Mutating a minibinder against a Moorella helix-turn-helix protein

Target, a helix-turn-helix protein from Moorella: MRVELFKARKAKGLTQEKVALAVGIDRTVYTRIERGVRIPTVDVAIKIASLLGKQVEEIFLLENVHETHNFIGTLIPSGTEGK

Starting binder: MRLSRRTRRRLRRIVRAFRRGRISAEQAIAAIVRTFDRAEAETGEMVDEEEEDRYMAAIIDAQ

Predicted structure:
Amino acid sequence: MRVELFKARKAKGLTQEKVALAVGIDRTVYTRIERGVRIPTVDVAIKIASLLGKQVEEIFLLENVHETHNFIGTLIPSGTEGK
Amino acid sequence: MRLSRRTRRRLRRIVRAFRRGRISAEQAIAAIVRTFDRAEAETGEMVDEEEEDRYMAAIIDAQ
């Protein structure tokens, strides 16, 4: 599930069907994109983001590099302790 | 399509488990998605988006 996409759509008061129609894709395709089981093309992602008044990265942020930013500053960076 | 009573009962259990802290929001969302995918595979029809929005909002808005 692309949570930020869901939030942006709900904030605009739009149904999945209305977003799909406005972007020119099937509602089934939109539903799978919002559920996170389908990756949109660049063209579709831009159209969805424009429709919702958001930047592409705000709503289609990749699942961040898993675990690489999971440390909350308890990790000592290799460059901090001198050379 | 309208959700069956059995599917609604399963979805309510997922939401309840989340509210009681037994599963994370991420786990609850994944379980809801699987429940919808299964229901759609069984019937060949899409779940009403109003139903989907209702159960997803119960998790996403409650964080």
């Amino acid at each position: 599930m692309r949570v930020e996409l869901f939030k942006a759509r709900k904030a605009k008061g739009l149904t999945q069907e209305k977003v799909a129609l406005a972007v020119g894709i099937d509602r089934t395709v939109y539903t799978r994109i919002e559920r996170g089981v389908r990756i949109p093309t660049v063209d579709v992602a831009i159209k969805i983001a424009s429709l919702l008044g958001k930047q592409v990265e705000e709503i289609f942020l990749l699942e961040n590099v898993h675990e690489t930013h999971n440390f909350i500053g308890t990790l000592i960076p290799s460059g901090t302790e001198g050379k | 399509m309208r959700l069956s009573r059995r599917t609604r009962r399963r979805l309510r259990r997922i939401v309840r488990a989340f509210r009681r802290g037994r599963i994370s929001a991420e786990q609850a969302i994944a379980a809801i998605v699987r429940t919808f995918d299964r229901a759609e595979a069984e019937t060949g029809e899409m779940v009403d988006e109003e139903e989907e929005d209702r159960y997803m909002a119960a998790i996403i808005d409650a964080q």

All structures and outcomes here are computational predictions, judged at the binding interface rather than measured.

1. In the starting binder, our first parent, E49 in helix 3 lies against target T15, Q16 and R27, hydrogen-bonds to the Q16 and E17 backbone, and forms a salt bridge with R27. Nearby, binder E52 pairs with target R35. What does E49L/E52H do? Prediction: a large loss. The mutant cannot be placed reliably on the target. Removing two acids that face arginines is a likely cause, though their effects cannot be separated.

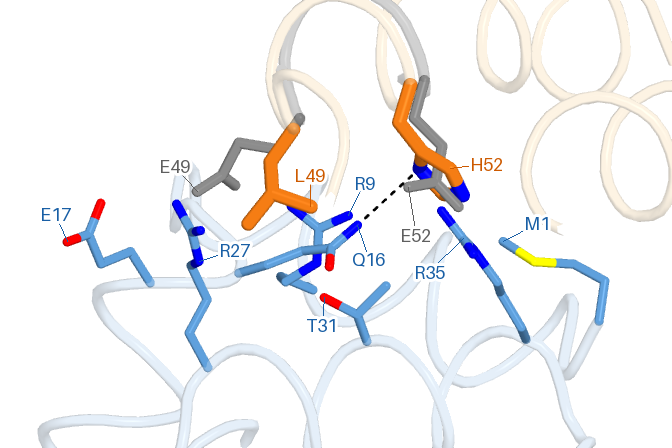
E49L/E52H near target Q16, E17, R27 and R35, with old side chains gray, new ones orange and target residues blue. Only one of the repeated predictions is pictured each time, with dashes for its possible hydrogen bonds; the description keeps to bonds found in a majority of the models.

2. Binder E40, in helix 2, also forms a salt bridge with target R35. Can E40H take over? Prediction: the modelled interaction gets much weaker. Histidine finds no lasting contact, the binder shifts, and its M46 leaves target T28. A mostly neutral ring probably cannot replace the charge.

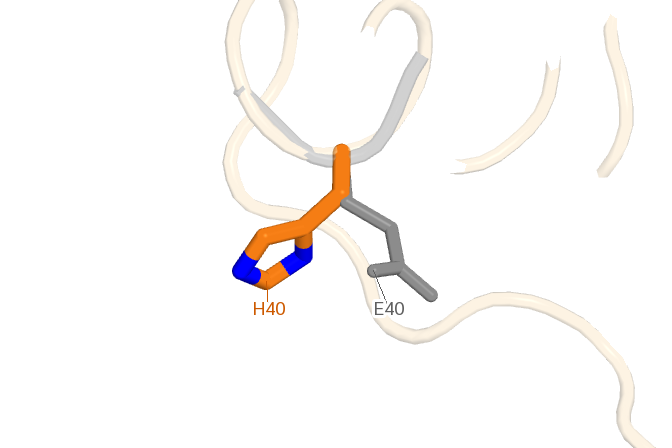
E40H, with the old binder overlaid on the new pose and no target residue close enough to draw.

3. Binder F36, in helix 2, only grazes target R35. How does the larger ring of F36W fare? Prediction: affinity is far lower. Tryptophan does rest against R35, and binder E52 gains a hydrogen bond to target Q16. These contacts do not explain the loss; the ring may be too bulky.

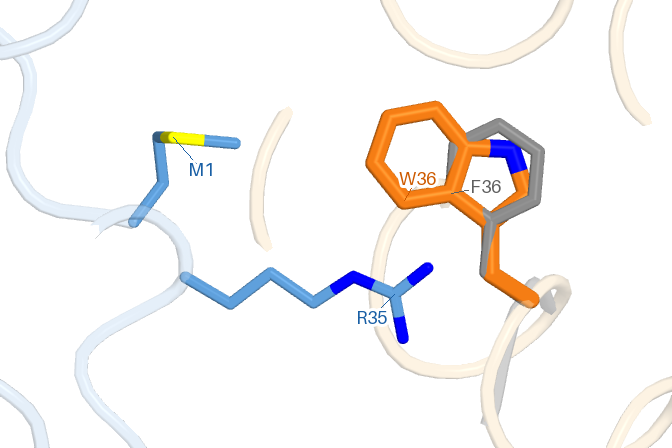
F36W with target M1 and R35, the old binder overlaid on the new pose.

4. In helix 3, binder A57 just brushes target F6. What follows from A57V? Prediction: a loss. Valine meets F6 more fully, but binder V47 loses its backbone hydrogen bond to target R27. Extra bulk here may nudge the binder out of position.

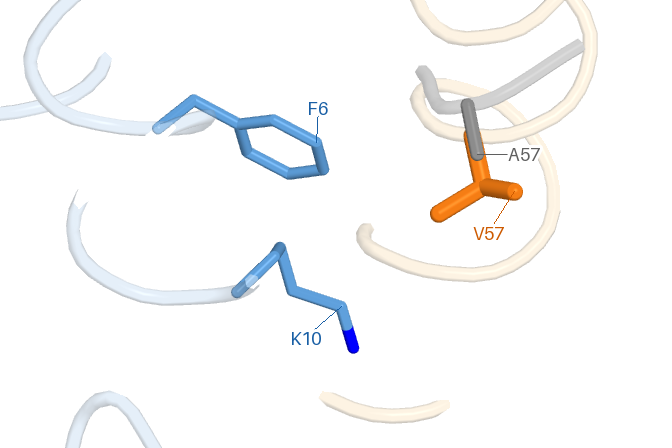
A57V beside target F6 and K10.

5. In helix 2, binder I29 touches target M1, while A39 has no consistent target contact. What about I29F/A39V? Prediction: a gain, and this mutant becomes the parent. F29 reaches both M1 and V3 of the target, and binder F36 settles against R35, although the V47 backbone bond to R27 goes. V39 stays off the target. Broader hydrophobic coverage by F29 is a plausible reason, but neither mutation is tested alone.

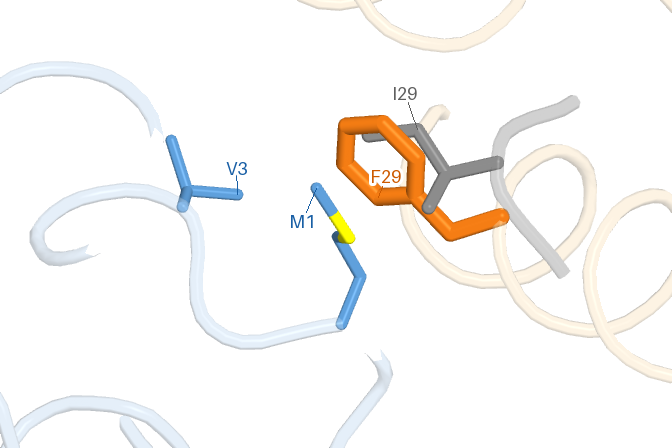
I29F beside target M1 and V3.

6. With binder F36 now resting on target R35, how does F36H compare? Prediction: the modelled interaction gets weaker. Histidine hardly reaches R35, suggesting that a small polar ring covers the arginine less well.

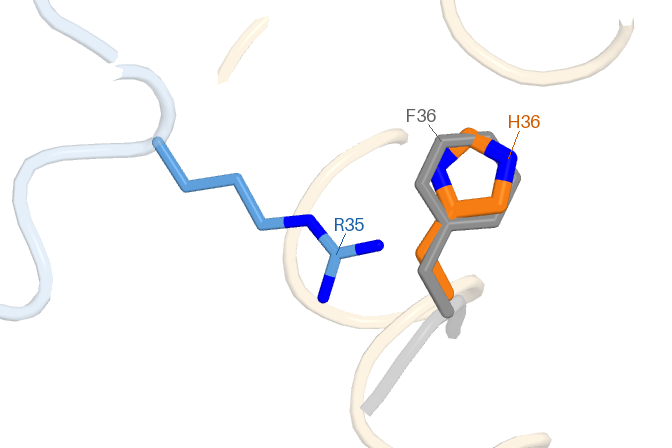
F36H beside target R35.

7. Binder D37, in helix 2, makes another salt bridge with target R35. What is the effect of D37P? Prediction: a large loss. Proline keeps only a glancing contact with R35, while binder V33 picks up target M1. The charge pair is gone, and proline probably distorts the helix too.

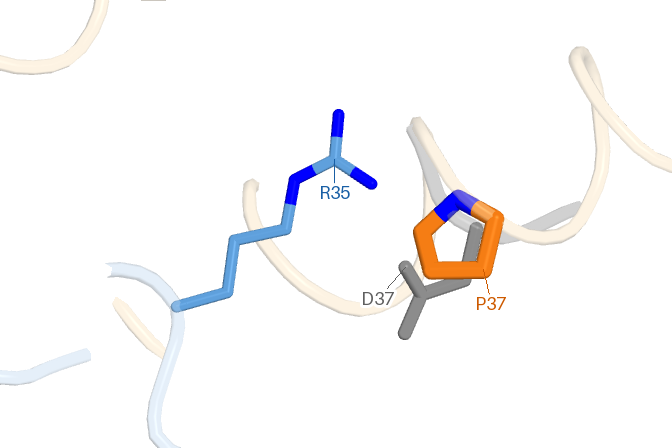
D37P beside target R35, the old binder overlaid on the new pose.

8. Binder E40 pairs with target R35, and in this parent A57 sits against target F6. Where does E40Q/A57W lead? Prediction: much lower affinity. Q40 offers R35 a hydrogen bond in place of the salt bridge. W57 touches target F6 and K10, but binder I60 loses target K7. Lost charge, crowding or both could be responsible.

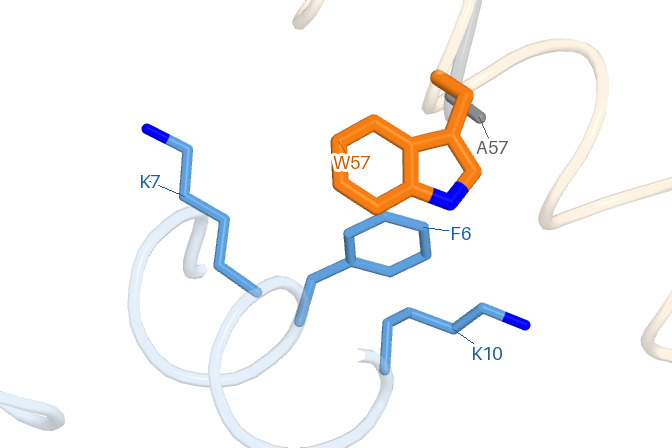
A57W among target F6, K7 and K10.

9. Binder V47, in the loop before helix 3, skims target R27 and R35. Binder E49 pairs with R27 and bonds to the target backbone at Q16 and E17, close to the like charge of E17. How does V47P/E49Q turn out? Prediction: the modelled interaction weakens. P47 restores the backbone bond to R27, and Q49 keeps its backbone bonds without the repulsion, but the salt bridge disappears. That may outweigh the benefits, or proline may strain the loop.

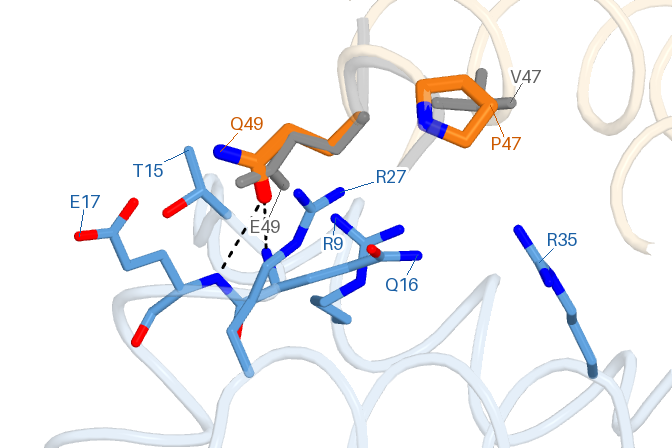
V47P/E49Q near target T15, Q16, E17, R27 and R35.

10. Binder F36 lies along positively charged target R35. What happens with an acid there, in F36E? Prediction: a loss. Glutamate keeps the contact and adds a salt bridge, and binder E52 bonds to target Q16. With three binder acids already around R35, a fourth may be worth less than nonpolar cover.

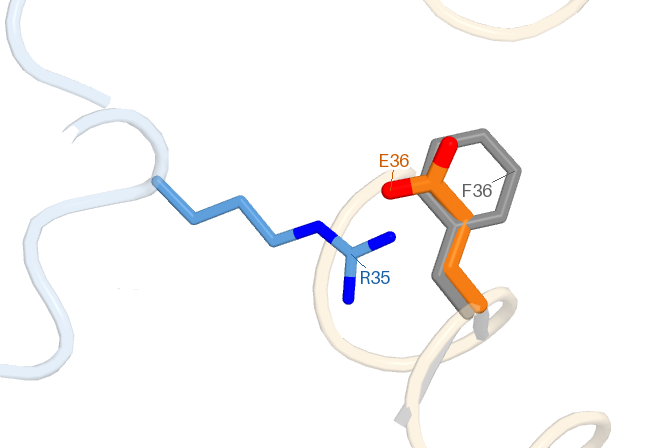
F36E beside target R35.

11. Binder I60, in helix 3, nestles against target V3, F6 and K7. Does the isomer swap I60L matter? Prediction: affinity is lower. Leucine retains V3 and F6 but misses K7, so the branching of isoleucine seems to fit this patch better.

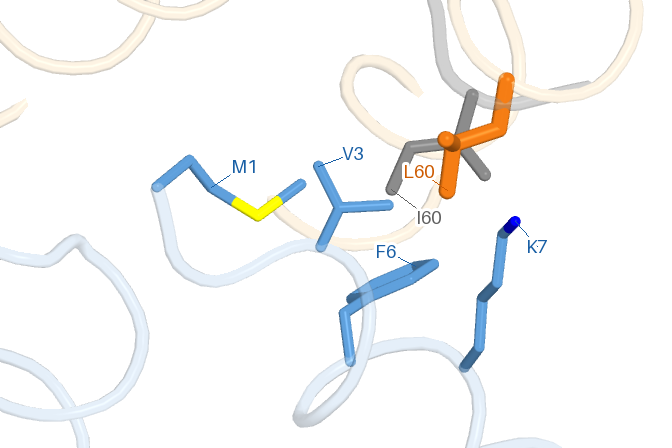
I60L among target M1, V3, F6 and K7.

12. Binder E40 has its salt bridge to target R35. How does hydrophobic E40I perform? Prediction: the modelled interaction gets weaker. Isoleucine makes no stable contact. Binder F36 comes off R35 and M46 off target T28 and T31, though D53 now leans on target K10. The acid appears to hold neighboring contacts in place.

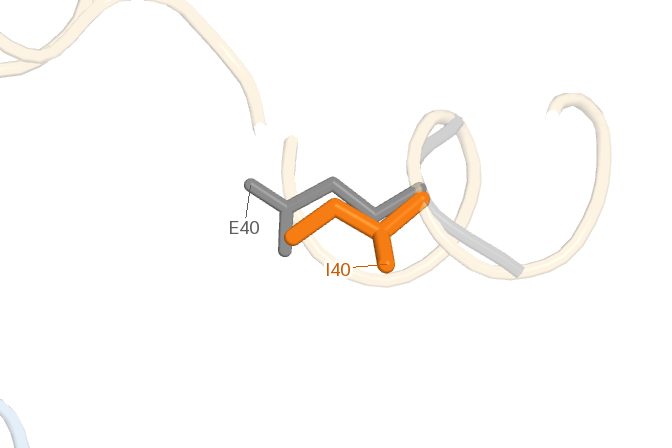
E40I, with the old binder overlaid on the new pose and no target residue near enough to show.

13. Binder E26, in helix 2, has no regular partner on the target, whereas E40 has R35. What comes of E26F/E40S? Prediction: a loss. F26 reaches target E67 and binder V47 regains its backbone bond to R27, but S40 is out of touch with the target. The missing salt bridge is the likelier cause, given the other mutants at position 40.

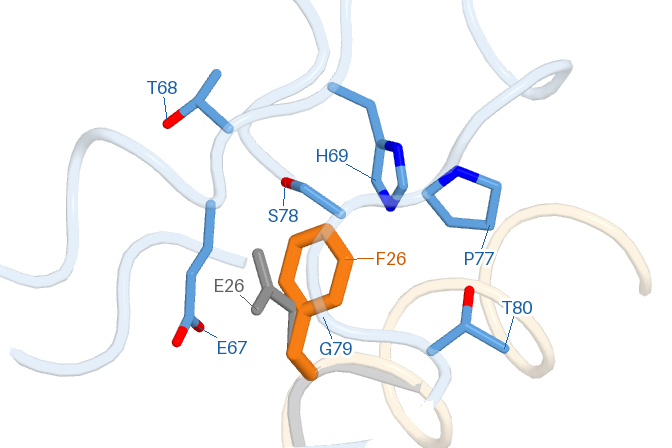
E26F near target E67, T68, H69 and P77 to T80, the old binder overlaid on the new pose.

14. Binder E26 makes no lasting target contact. What if E26G removes its side chain? Prediction: essentially no change, and the parent stays. Glycine makes no lasting contact either, so this glutamate probably adds little.

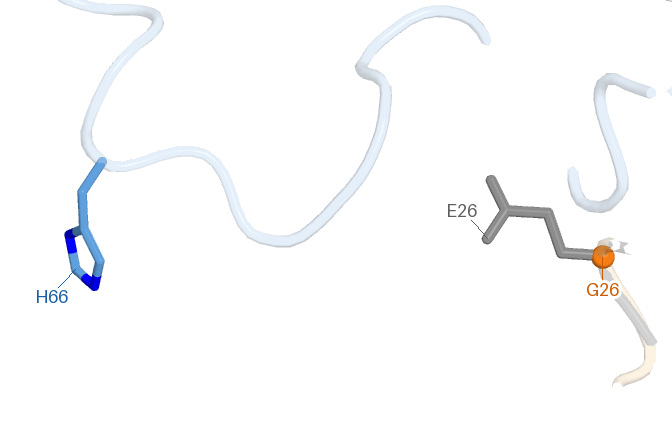
E26G near target H66.

15. Binder D53, in helix 3, touches target F6 and forms salt bridges with R9 and K10, though it lies near the like charge of E34. How does D53V do? Prediction: lower affinity. Valine keeps only F6. Binder E49 switches from target R27 to R9 and loses its bond to the E17 backbone. The two bridges of D53 seem to matter more than its repulsion.

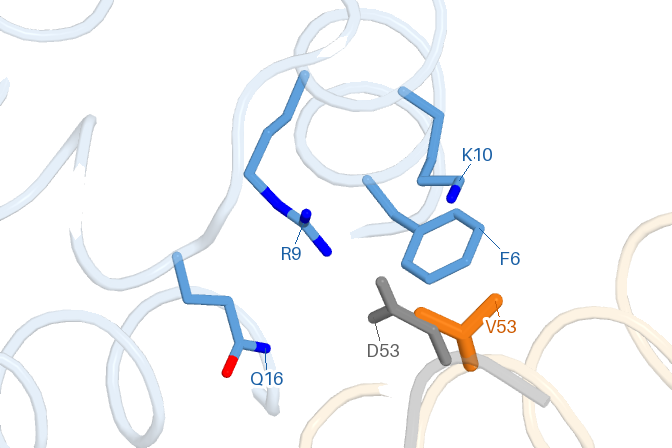
D53V among target F6, R9, K10 and Q16.

16. Binder D37 pairs with target R35. What does one more carbon, in D37E, change? Prediction: the modelled interaction gets stronger, and the mutation joins the parent. Glutamate bridges to both R32 and R35 of the target, probably because it carries the same charge farther out.

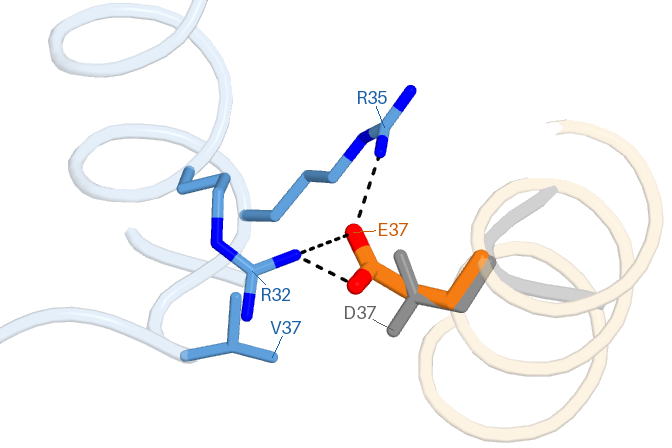
D37E with target R32, R35 and V37.

17. Binder F36 still rests against target R35. What is the result of F36L? Prediction: a gain, and the mutation is kept. Leucine maintains the contact, while binder E52 lies less closely against R35. The contacts do not explain the gain, but a compact nonpolar side chain may fit best beside this arginine.

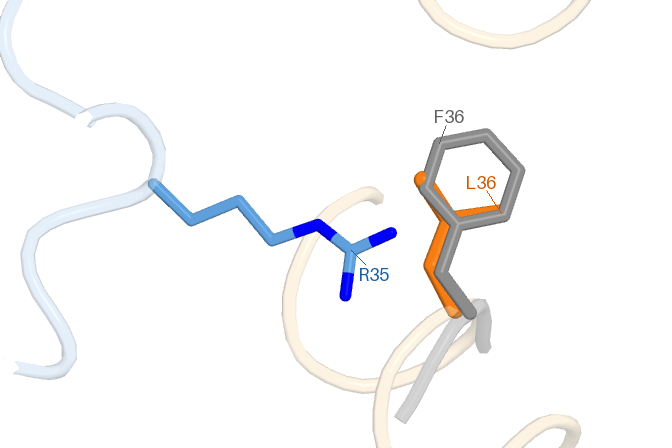
F36L beside target R35.

The best design overall is I29F/F36L/D37E/A39V, with far higher predicted affinity than the start and a confidently modelled interface.

Final binder: MRLSRRTRRRLRRIVRAFRRGRISAEQAFAAIVRTLERVEAETGEMVDEEEEDRYMAAIIDAQ

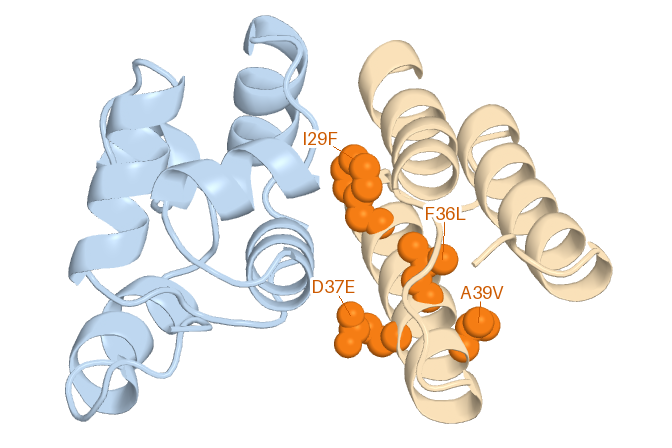
The final complex, with the target pale blue, the binder pale orange and side chains that differ from the start as orange spheres.

The predictions favor acids facing the target's basic residues: binder E37 reaching R32 and R35, E40 and E52 also on R35, and D53 between R9 and K10. Binder E49, bonded to the target backbone at Q16 and E17, seems worth keeping, although it and E52 are only changed in double mutants.

They also favor well-fitted hydrophobic side chains. Binder F29, M56 and I60 together cover target M1, V3, F6 and K7, while M46 in the loop lies on R27, T28 and T31. Beside target R35, binder position 36 does best with leucine, and worse with tryptophan, histidine or glutamate. The models argue against neutralizing the interface acids, placing proline at 37, enlarging A57 or swapping I60 for leucine. Around target F6 and R35, an added contact is no guarantee of a predicted gain, and size and shape appear to count as much.